# Nanobody substitutions against a Burkholderiales DUF3024 protein

A tryptophan on a beta strand marked this site on the target, a DUF3024 domain-containing protein from Burkholderiales. In the starting nanobody, side chains from both CDR1 and CDR3 met its ring.

Target sequence: MQAAAPDRHDAPARSRVVELDGARIRRALRERRRYRYVQPRVRRLGLGWLVSSPNCSRNIDPLGGEIPVAWLVPASHGCWLLHAHDHAQGCWVLKAAGVTLAQALQQVCEDPRREFWP

Starting nanobody: EVQLVESGGGLVQPGGSLRLSCAASGFTFSSGSYIGWVRRAPGKGEELVAYIFPRYGATDYADSVKGRFTISADISKNTAYLQMNSLRVEDTAVYYCAKVELRGFSFRWHWGQGTLVTVSS

Here is the predicted structure of the unmutated complex.
């Protein structure tokens, strides 16, 4: 994991695309079906995006702390990899590949099986 | 036991090329693992240079190497490669192949031994 300190004046094209993706993720999360009264966090992690959220119901974290929700990793040709966190096993599980960011975010937001928002 | 063995490092002049290899054992690339190349330059922290998800052909690169480095994998040989072209002095580092897993909020790394790349005239 790299803590990058940019030393350039102009943002590279990749950096601008990355900032737009973060904004798209944050905007889409406002339309999620559940827990609309908490503020999820979206931040870079590796070459992807980590979504986390306070666990106010304490069903996962007994102290009501931050839990991991989704990990979204861009791939070639505008495709994305979507992971959900298996809280019982402590690992990330691939849920979708070969999808657009919009398709991945729809799965996170609709979450009919409570795989992202337990 | 997961093992990653890097090779191909050496001394090269600026503008030159090297190809690094990473032979993996203890898991297969078809199992859906992310494989990354991480470098540690003298006096600097680790930088994730490139990664590949061989099962799905997903790749990405750090801005510092984009257009110059290419990551690839040969699933049948369970081996990943980093082709490094147009090398610069700032590319001097120990290069590690890593199996990358995200657990909770942190990466879990399985590292190789590293291979030294020195770019110097």
């Amino acid at each position: 994991m790299q803590a990058a300190a940019p030393d350039r004046h102009d943002a590279p094209a990749r950096s601008r695309v990355v900032e737009l993706d973060g904004a798209r993720i944050r905007r889409a999360l406002r339309e999620r079906r559940r827990y609309r009264y908490v503020q999820p966090r979206v931040r870079r992690l590796g070459l992807g995006w980590l979504v986390s959220s306070p666990n106010c119901s304490r069903n996962i974290d007994p102290l009501g702390g931050e839990i991991p929700v989704a990990w979204l990793v861009p791939a070639s040709h505008g495709c994305w990899l979507l992971h959900a966190h298996d809280h019982a096993q402590g690992c990330w599980v691939l849920k979708a590949a070969g999808v657009t960011l919009a398709q991945a975010l729809q799965q996170v937001c609709e979450d009919p099986r409570r795989e992202f928002w337990p | 036991e997961v093992q990653l063995v890097e090779s191909g490092g050496g001394l090269v002049q600026p503008g030159g090329s090297l190809r690094l290899s990473c032979a993996a054992s203890g898991f297969t690339f078809s199992s859906g693992s992310y494989i990354g190349w991480v470098r540690r330059a003298p006096g600097k922290g680790e930088e994730l240079v490139a990664y590949i998800f061989p099962r799905y052909g997903a790749t990405d690169y750090a801005d510092s190497v984009k257009g110059r480095f290419t990551i690839s994998a040969d699933i049948s040989k369970n081996t990943a490669y980093l082709q490094m072209n147009s090398l610069r002095v700032e590319d001097t580092a120990v290069y590690y192949c890593a199996k990358v897993e995200l657990r909770g909020f942190s990466f879990r790394w399985h590292w190789g031994q590293g291979t030294l790349v020195t770019v110097s005239s």

All structures and binding outcomes here were predicted by computation, and none was measured. Numbering runs sequentially along each chain, with no antibody scheme. Each step made one substitution in the nanobody, working from the best design so far.

## F105->G

With F105->G in CDR3, the modelled interaction got far weaker. The phenyl ring had rested against target L50, S52, E66, I67 and P68, whereas the glycine variant could not be placed reliably. Removing the side chain probably cost that packing and may have loosened the loop.

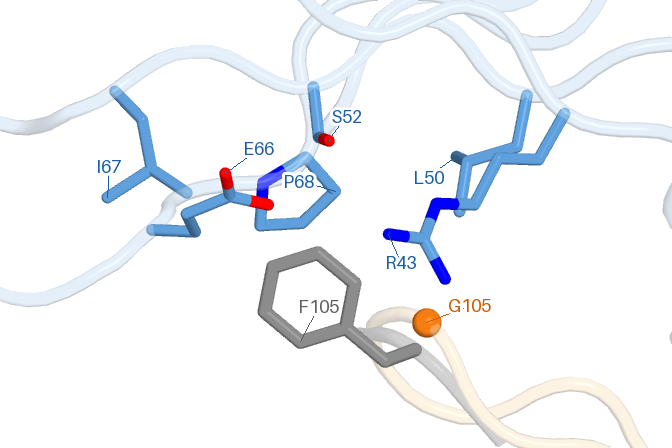
F105->G near target L50, S52, I67 and P68, with the old side chain in gray, the new residue in orange and target residues in blue. Only one of the repeated predictions is pictured each time, with dashes for its possible hydrogen bonds; the description keeps to bonds found in a majority of the models.

## F105->Y

F105->Y ranked lower than the start. Tyrosine added only a hydroxyl, yet the binding arrangement became uncertain, leaving no new contacts to interpret. A polar tip may have been unwelcome near target L50 and P68.

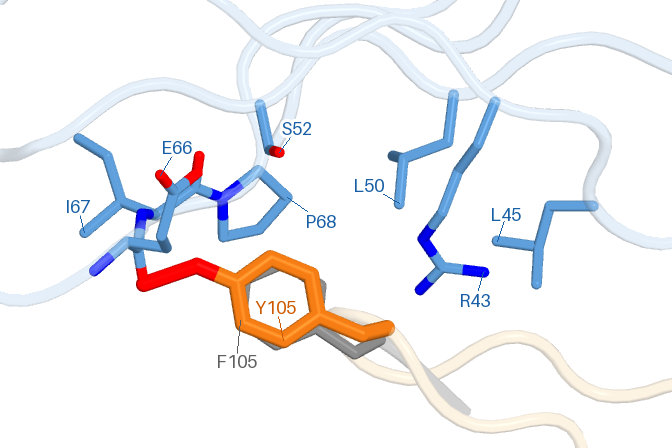
F105->Y beside target L50, S52, E66, I67 and P68.

## T59->L

T59->L in CDR2 strengthened the modelled interaction and was carried forward. Threonine had made no lasting contact, while the leucine's backbone hydrogen-bonded to target S76, including its main chain. The nanobody shifted, bringing its D60 against target A75 and its V100 and F107 against target L47. Since the bonding used the backbone, leucine presumably helped by influencing how this segment sat.

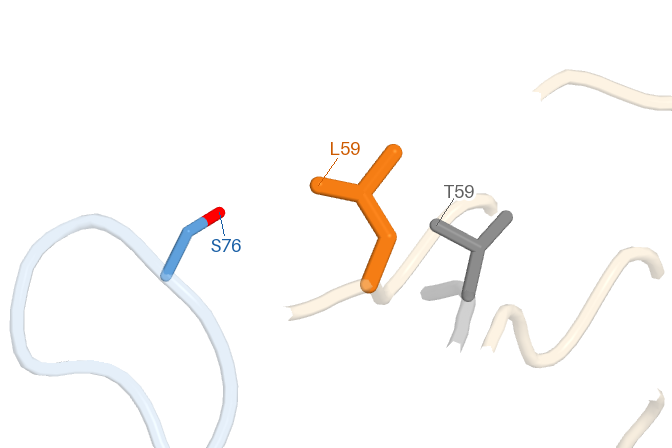
T59->L next to target S76.

## Y34->V

The design ranked lower after Y34->V in CDR1. Tyrosine had lain against target L47, W71, V73, L81 and H83, with a hydrogen bond to H83. Valine only grazed L47, and the shifted nanobody's V100 and F107 left that residue. A short, nonpolar side chain apparently could replace neither the ring's reach nor its hydroxyl.

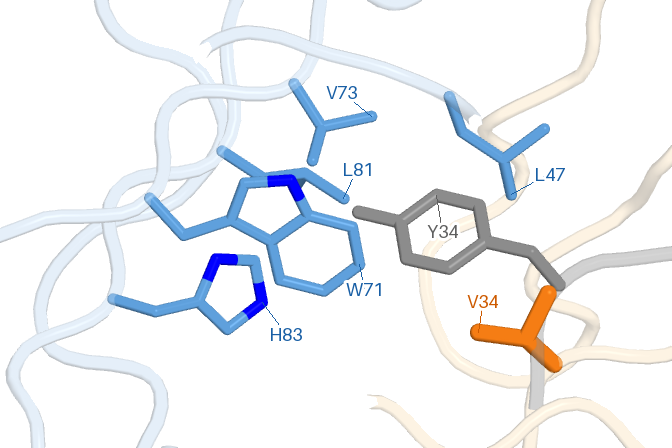
Y34->V among target L47, W71, V73, L81 and H83.

## F53->V

F53->V in CDR2 ranked higher and joined L59 in the best design so far. The ring's packing against target L94 gave way to a faint contact with target L81. Nanobody D60 gained a salt bridge to target R16 and a hydrogen bond to target S76, while nanobody Y34, Y51 and V100 lost some packing. The smaller residue may have let CDR2 settle into those polar contacts.

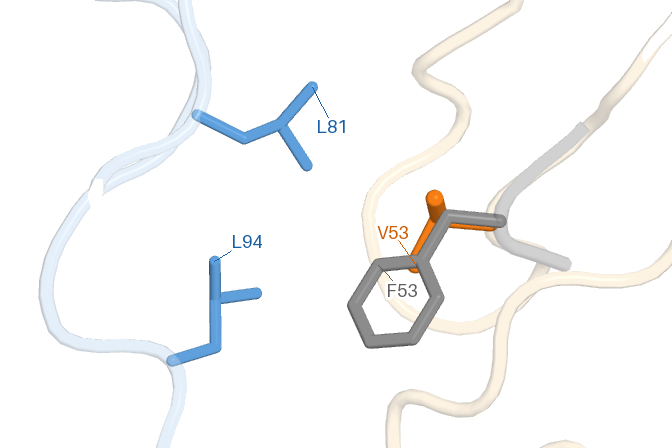
F53->V with target L81 and L94.

## W109->F

W109->F in CDR3 weakened the modelled interaction. Tryptophan had touched target A11 and L47, whereas phenylalanine met target A5 in an altered pose. Nanobody L59 lost its main-chain pairing with target S76, and nanobody D60 its salt bridge. The larger indole may have helped hold the overall orientation.

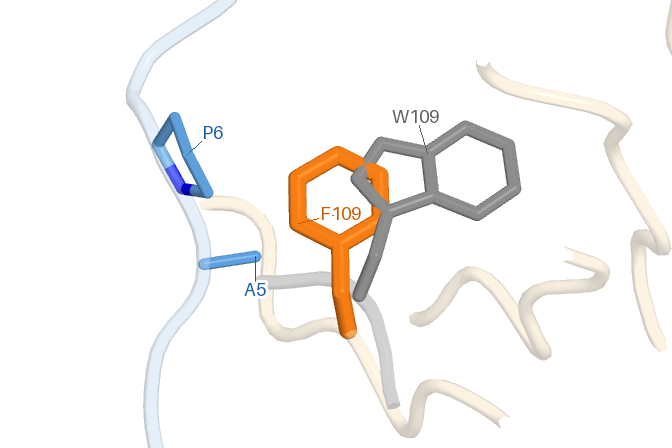
W109->F near target A5 and P6, with the old binder laid onto the new pose.

## L59->W

A lower ranking followed L59->W, so leucine stayed. The backbone bonding to target S76 disappeared, and tryptophan found no steady partner. As the nanobody moved, its D60 also left target R16 and A75. The bulky ring probably disturbed an alignment that leucine allowed.

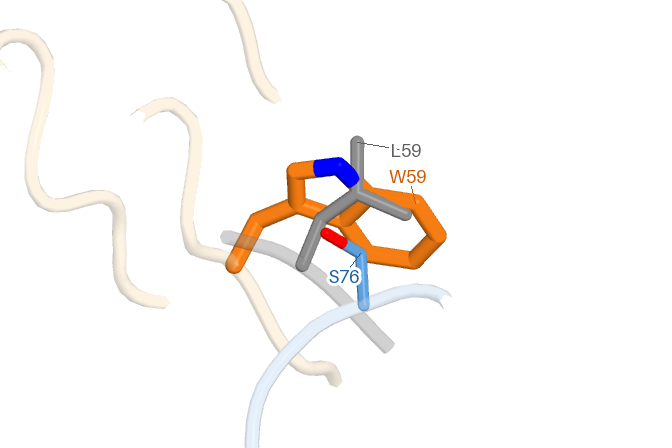
L59->W beside target S76.

## G104->L

The modelled interaction became much weaker with G104->L in CDR3. Glycine's backbone had hydrogen-bonded to target W92. Leucine instead leaned on target P68, and neighbouring nanobody F105 lost contact with target S52. Glycine permits tight turns and close approaches, either of which this loop may have needed.

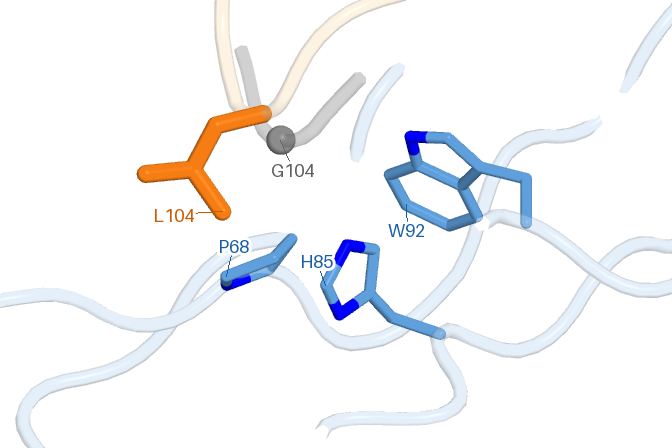
G104->L with target P68, H85 and W92.

## F107->K

F107->K in CDR3 ranked far lower. Phenylalanine had covered target A11, L45, G46 and W71, while lysine formed a salt bridge with target D10 in a changed pose. Nanobody D60 lost its links to target R16 and S76. A charge pair with a loop was apparently a poor exchange for covering a hydrophobic patch.

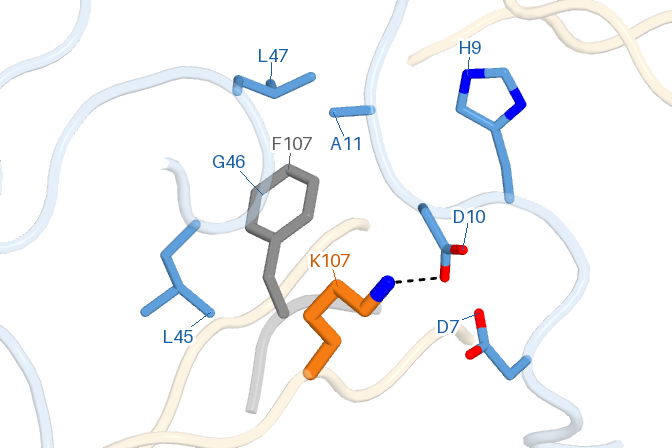
F107->K near target D10, A11, L45, G46 and L47.

## E101->W

E101->W in CDR3 left the ranking about level and was not kept. Glutamate had only brushed target R8, and tryptophan made no consistent contact. The pose moved, adding packing through nanobody L48, Y51 and V100 while costing contacts at its Y34 and D60. These changes may have cancelled out.

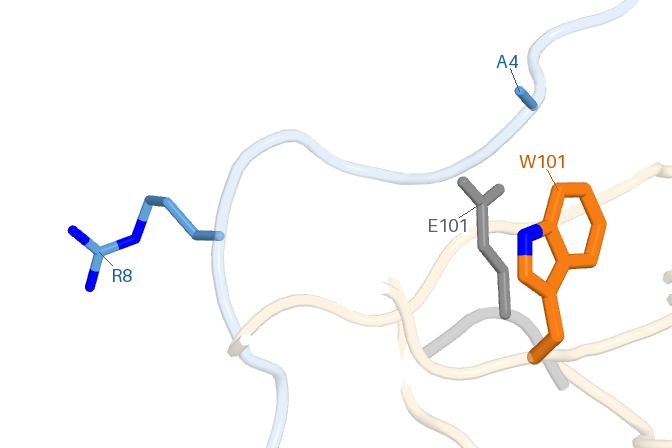
E101->W with target A4 and R8.

## F105->Y alongside V53 and L59

On the design carrying V53 and L59, F105->Y gave a weaker modelled interaction. Tyrosine kept the packing against target L50, S52 and P68 and hydrogen-bonded to the backbone of target E66, but no longer packed against E66 or I67. Nanobody F107 also left target L45, and nanobody D60 lost its salt bridge. Accommodating the hydroxyl seemed to cost more than its bond returned.

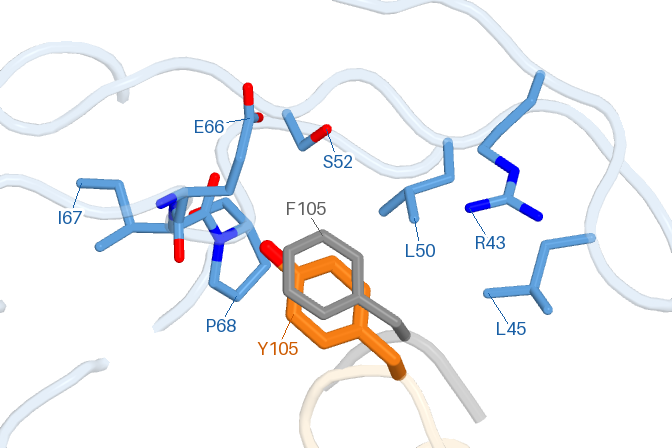
F105->Y among target L45, L50, S52, E66, I67 and P68.

## R108->S

R108->S in CDR3 ranked higher and was retained. Arginine had rested on target H9, whereas serine only skimmed target R8. Nanobody L102 gained packing against target L45, although nanobody D60 lost its bridge to target R16. Removing a long, positive side chain near R8 may have eased crowding or repulsion, but the contacts did not settle the cause.

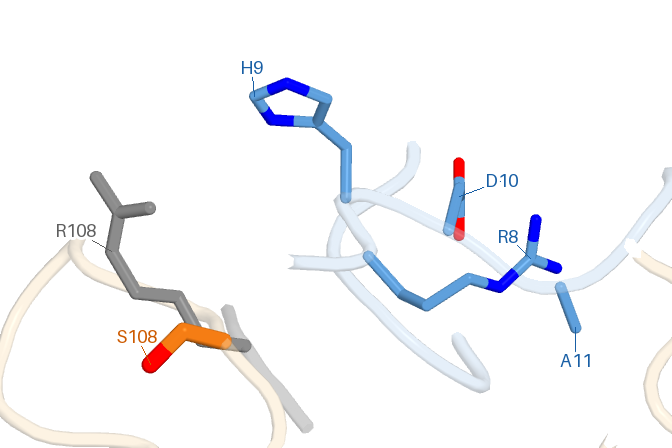
R108->S beside target R8, H9, D10 and A11.

## Y34->F

Y34->F made the modelled interaction far weaker. Phenylalanine preserved the packing against target L47, W71, V73 and H83 and even added target L81, but the hydrogen bond to H83 was gone. Because only the hydroxyl was removed, this step pointed to that bond as important, in keeping with the loss seen for valine.

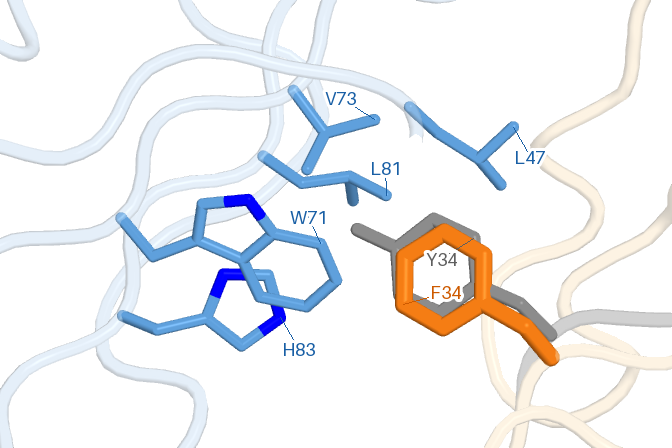
Y34->F among target L47, W71, V73, L81 and H83.

## A58->F

The ranking was essentially unchanged by A58->F in CDR2, and alanine stayed. Where alanine had touched only target L81, the ring also reached target A75, C79, A97 and G98. There was evidently room for it, though the contacts did not explain why broader packing brought no gain.

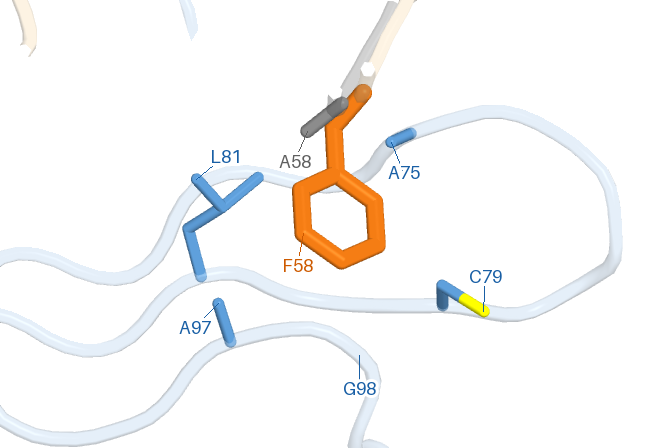
A58->F with target A75, C79, L81, A97 and G98.

## W109->N

With W109->N, the design ranked much lower. Tryptophan had been lying against target R8 and L47, and asparagine held on to neither. The nanobody shifted, and its D60 parted from target A75 and S76. As with phenylalanine here, the disturbance reached CDR2, suggesting that the indole steadied the wider interface.

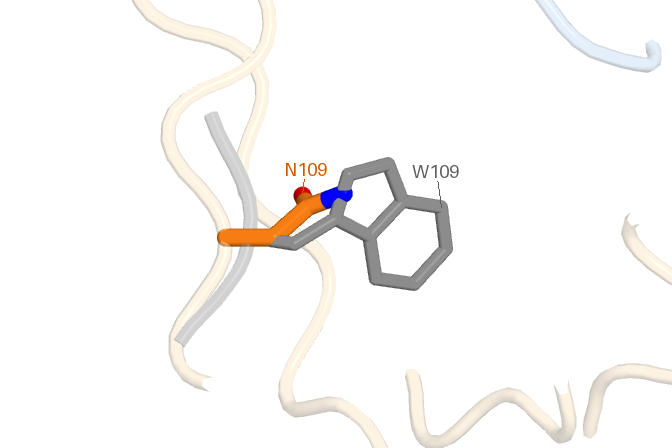
W109->N, with the old binder superimposed on the new pose.

## R103->T

R103->T in CDR3 gave a stronger modelled interaction and was carried forward. Arginine had hydrogen-bonded to the backbone of target Q89 and G90, while threonine made only light contact with target G90 and W92. Further along the nanobody, H110 gained a hydrogen bond to target Q2, and W111 met target A3. The benefit may have come indirectly, through those new contacts.

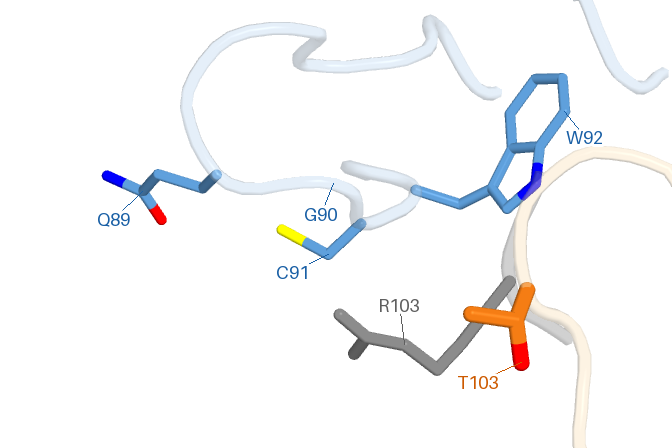
R103->T near target Q89, G90, C91 and W92.

## L102->F

L102->F in CDR3 sharply weakened the modelled interaction. Leucine had fitted against target L45, W71 and W92. Phenylalanine kept L45 and W71 but exchanged W92 for G46. In the shifted pose, nanobody Y34 left target L47 and V73, and nanobody D60 lost a salt bridge to target R14. The rigid ring was probably too large for this space.

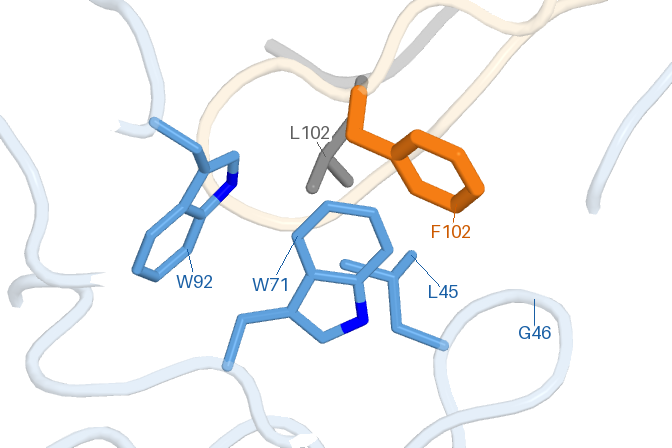
L102->F among target L45, G46, W71 and W92.

## F53->V, T59->L, R103->T and R108->S together

The best design overall carried these four substitutions. It ranked far higher than the start, and its interface was predicted with confidence.

Final nanobody: EVQLVESGGGLVQPGGSLRLSCAASGFTFSSGSYIGWVRRAPGKGEELVAYIVPRYGALDYADSVKGRFTISADISKNTAYLQMNSLRVEDTAVYYCAKVELTGFSFSWHWGQGTLVTVSS

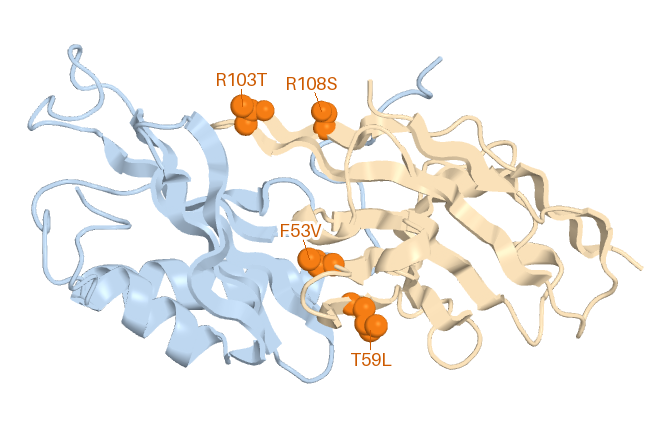
The whole final complex, with the target in pale blue, the binder in pale orange and the side chains that differ from the start as orange spheres.

Against this target, the predictions favored a closely fitted, hydrophobic CDR3. Nanobody L102 and F107 covered target L45 and W71, nanobody F105 lay against target L50 and P68, and nanobody W109 reached target L47. They also favored particular polar links: the hydroxyl of Y34 to target H83, the backbone of G104 to target W92, and the backbone of L59 to target S76. At nanobody positions 53, 103 and 108, the smaller valine, threonine and serine were preferred, while added bulk at 58 or 101 made little difference.

The predictions argued against removing the hydroxyl at nanobody position 34, adding one at 105 or stripping away that ring. They likewise disfavored enlarging L59, L102 or G104, putting lysine at 107, and shrinking the tryptophan at 109.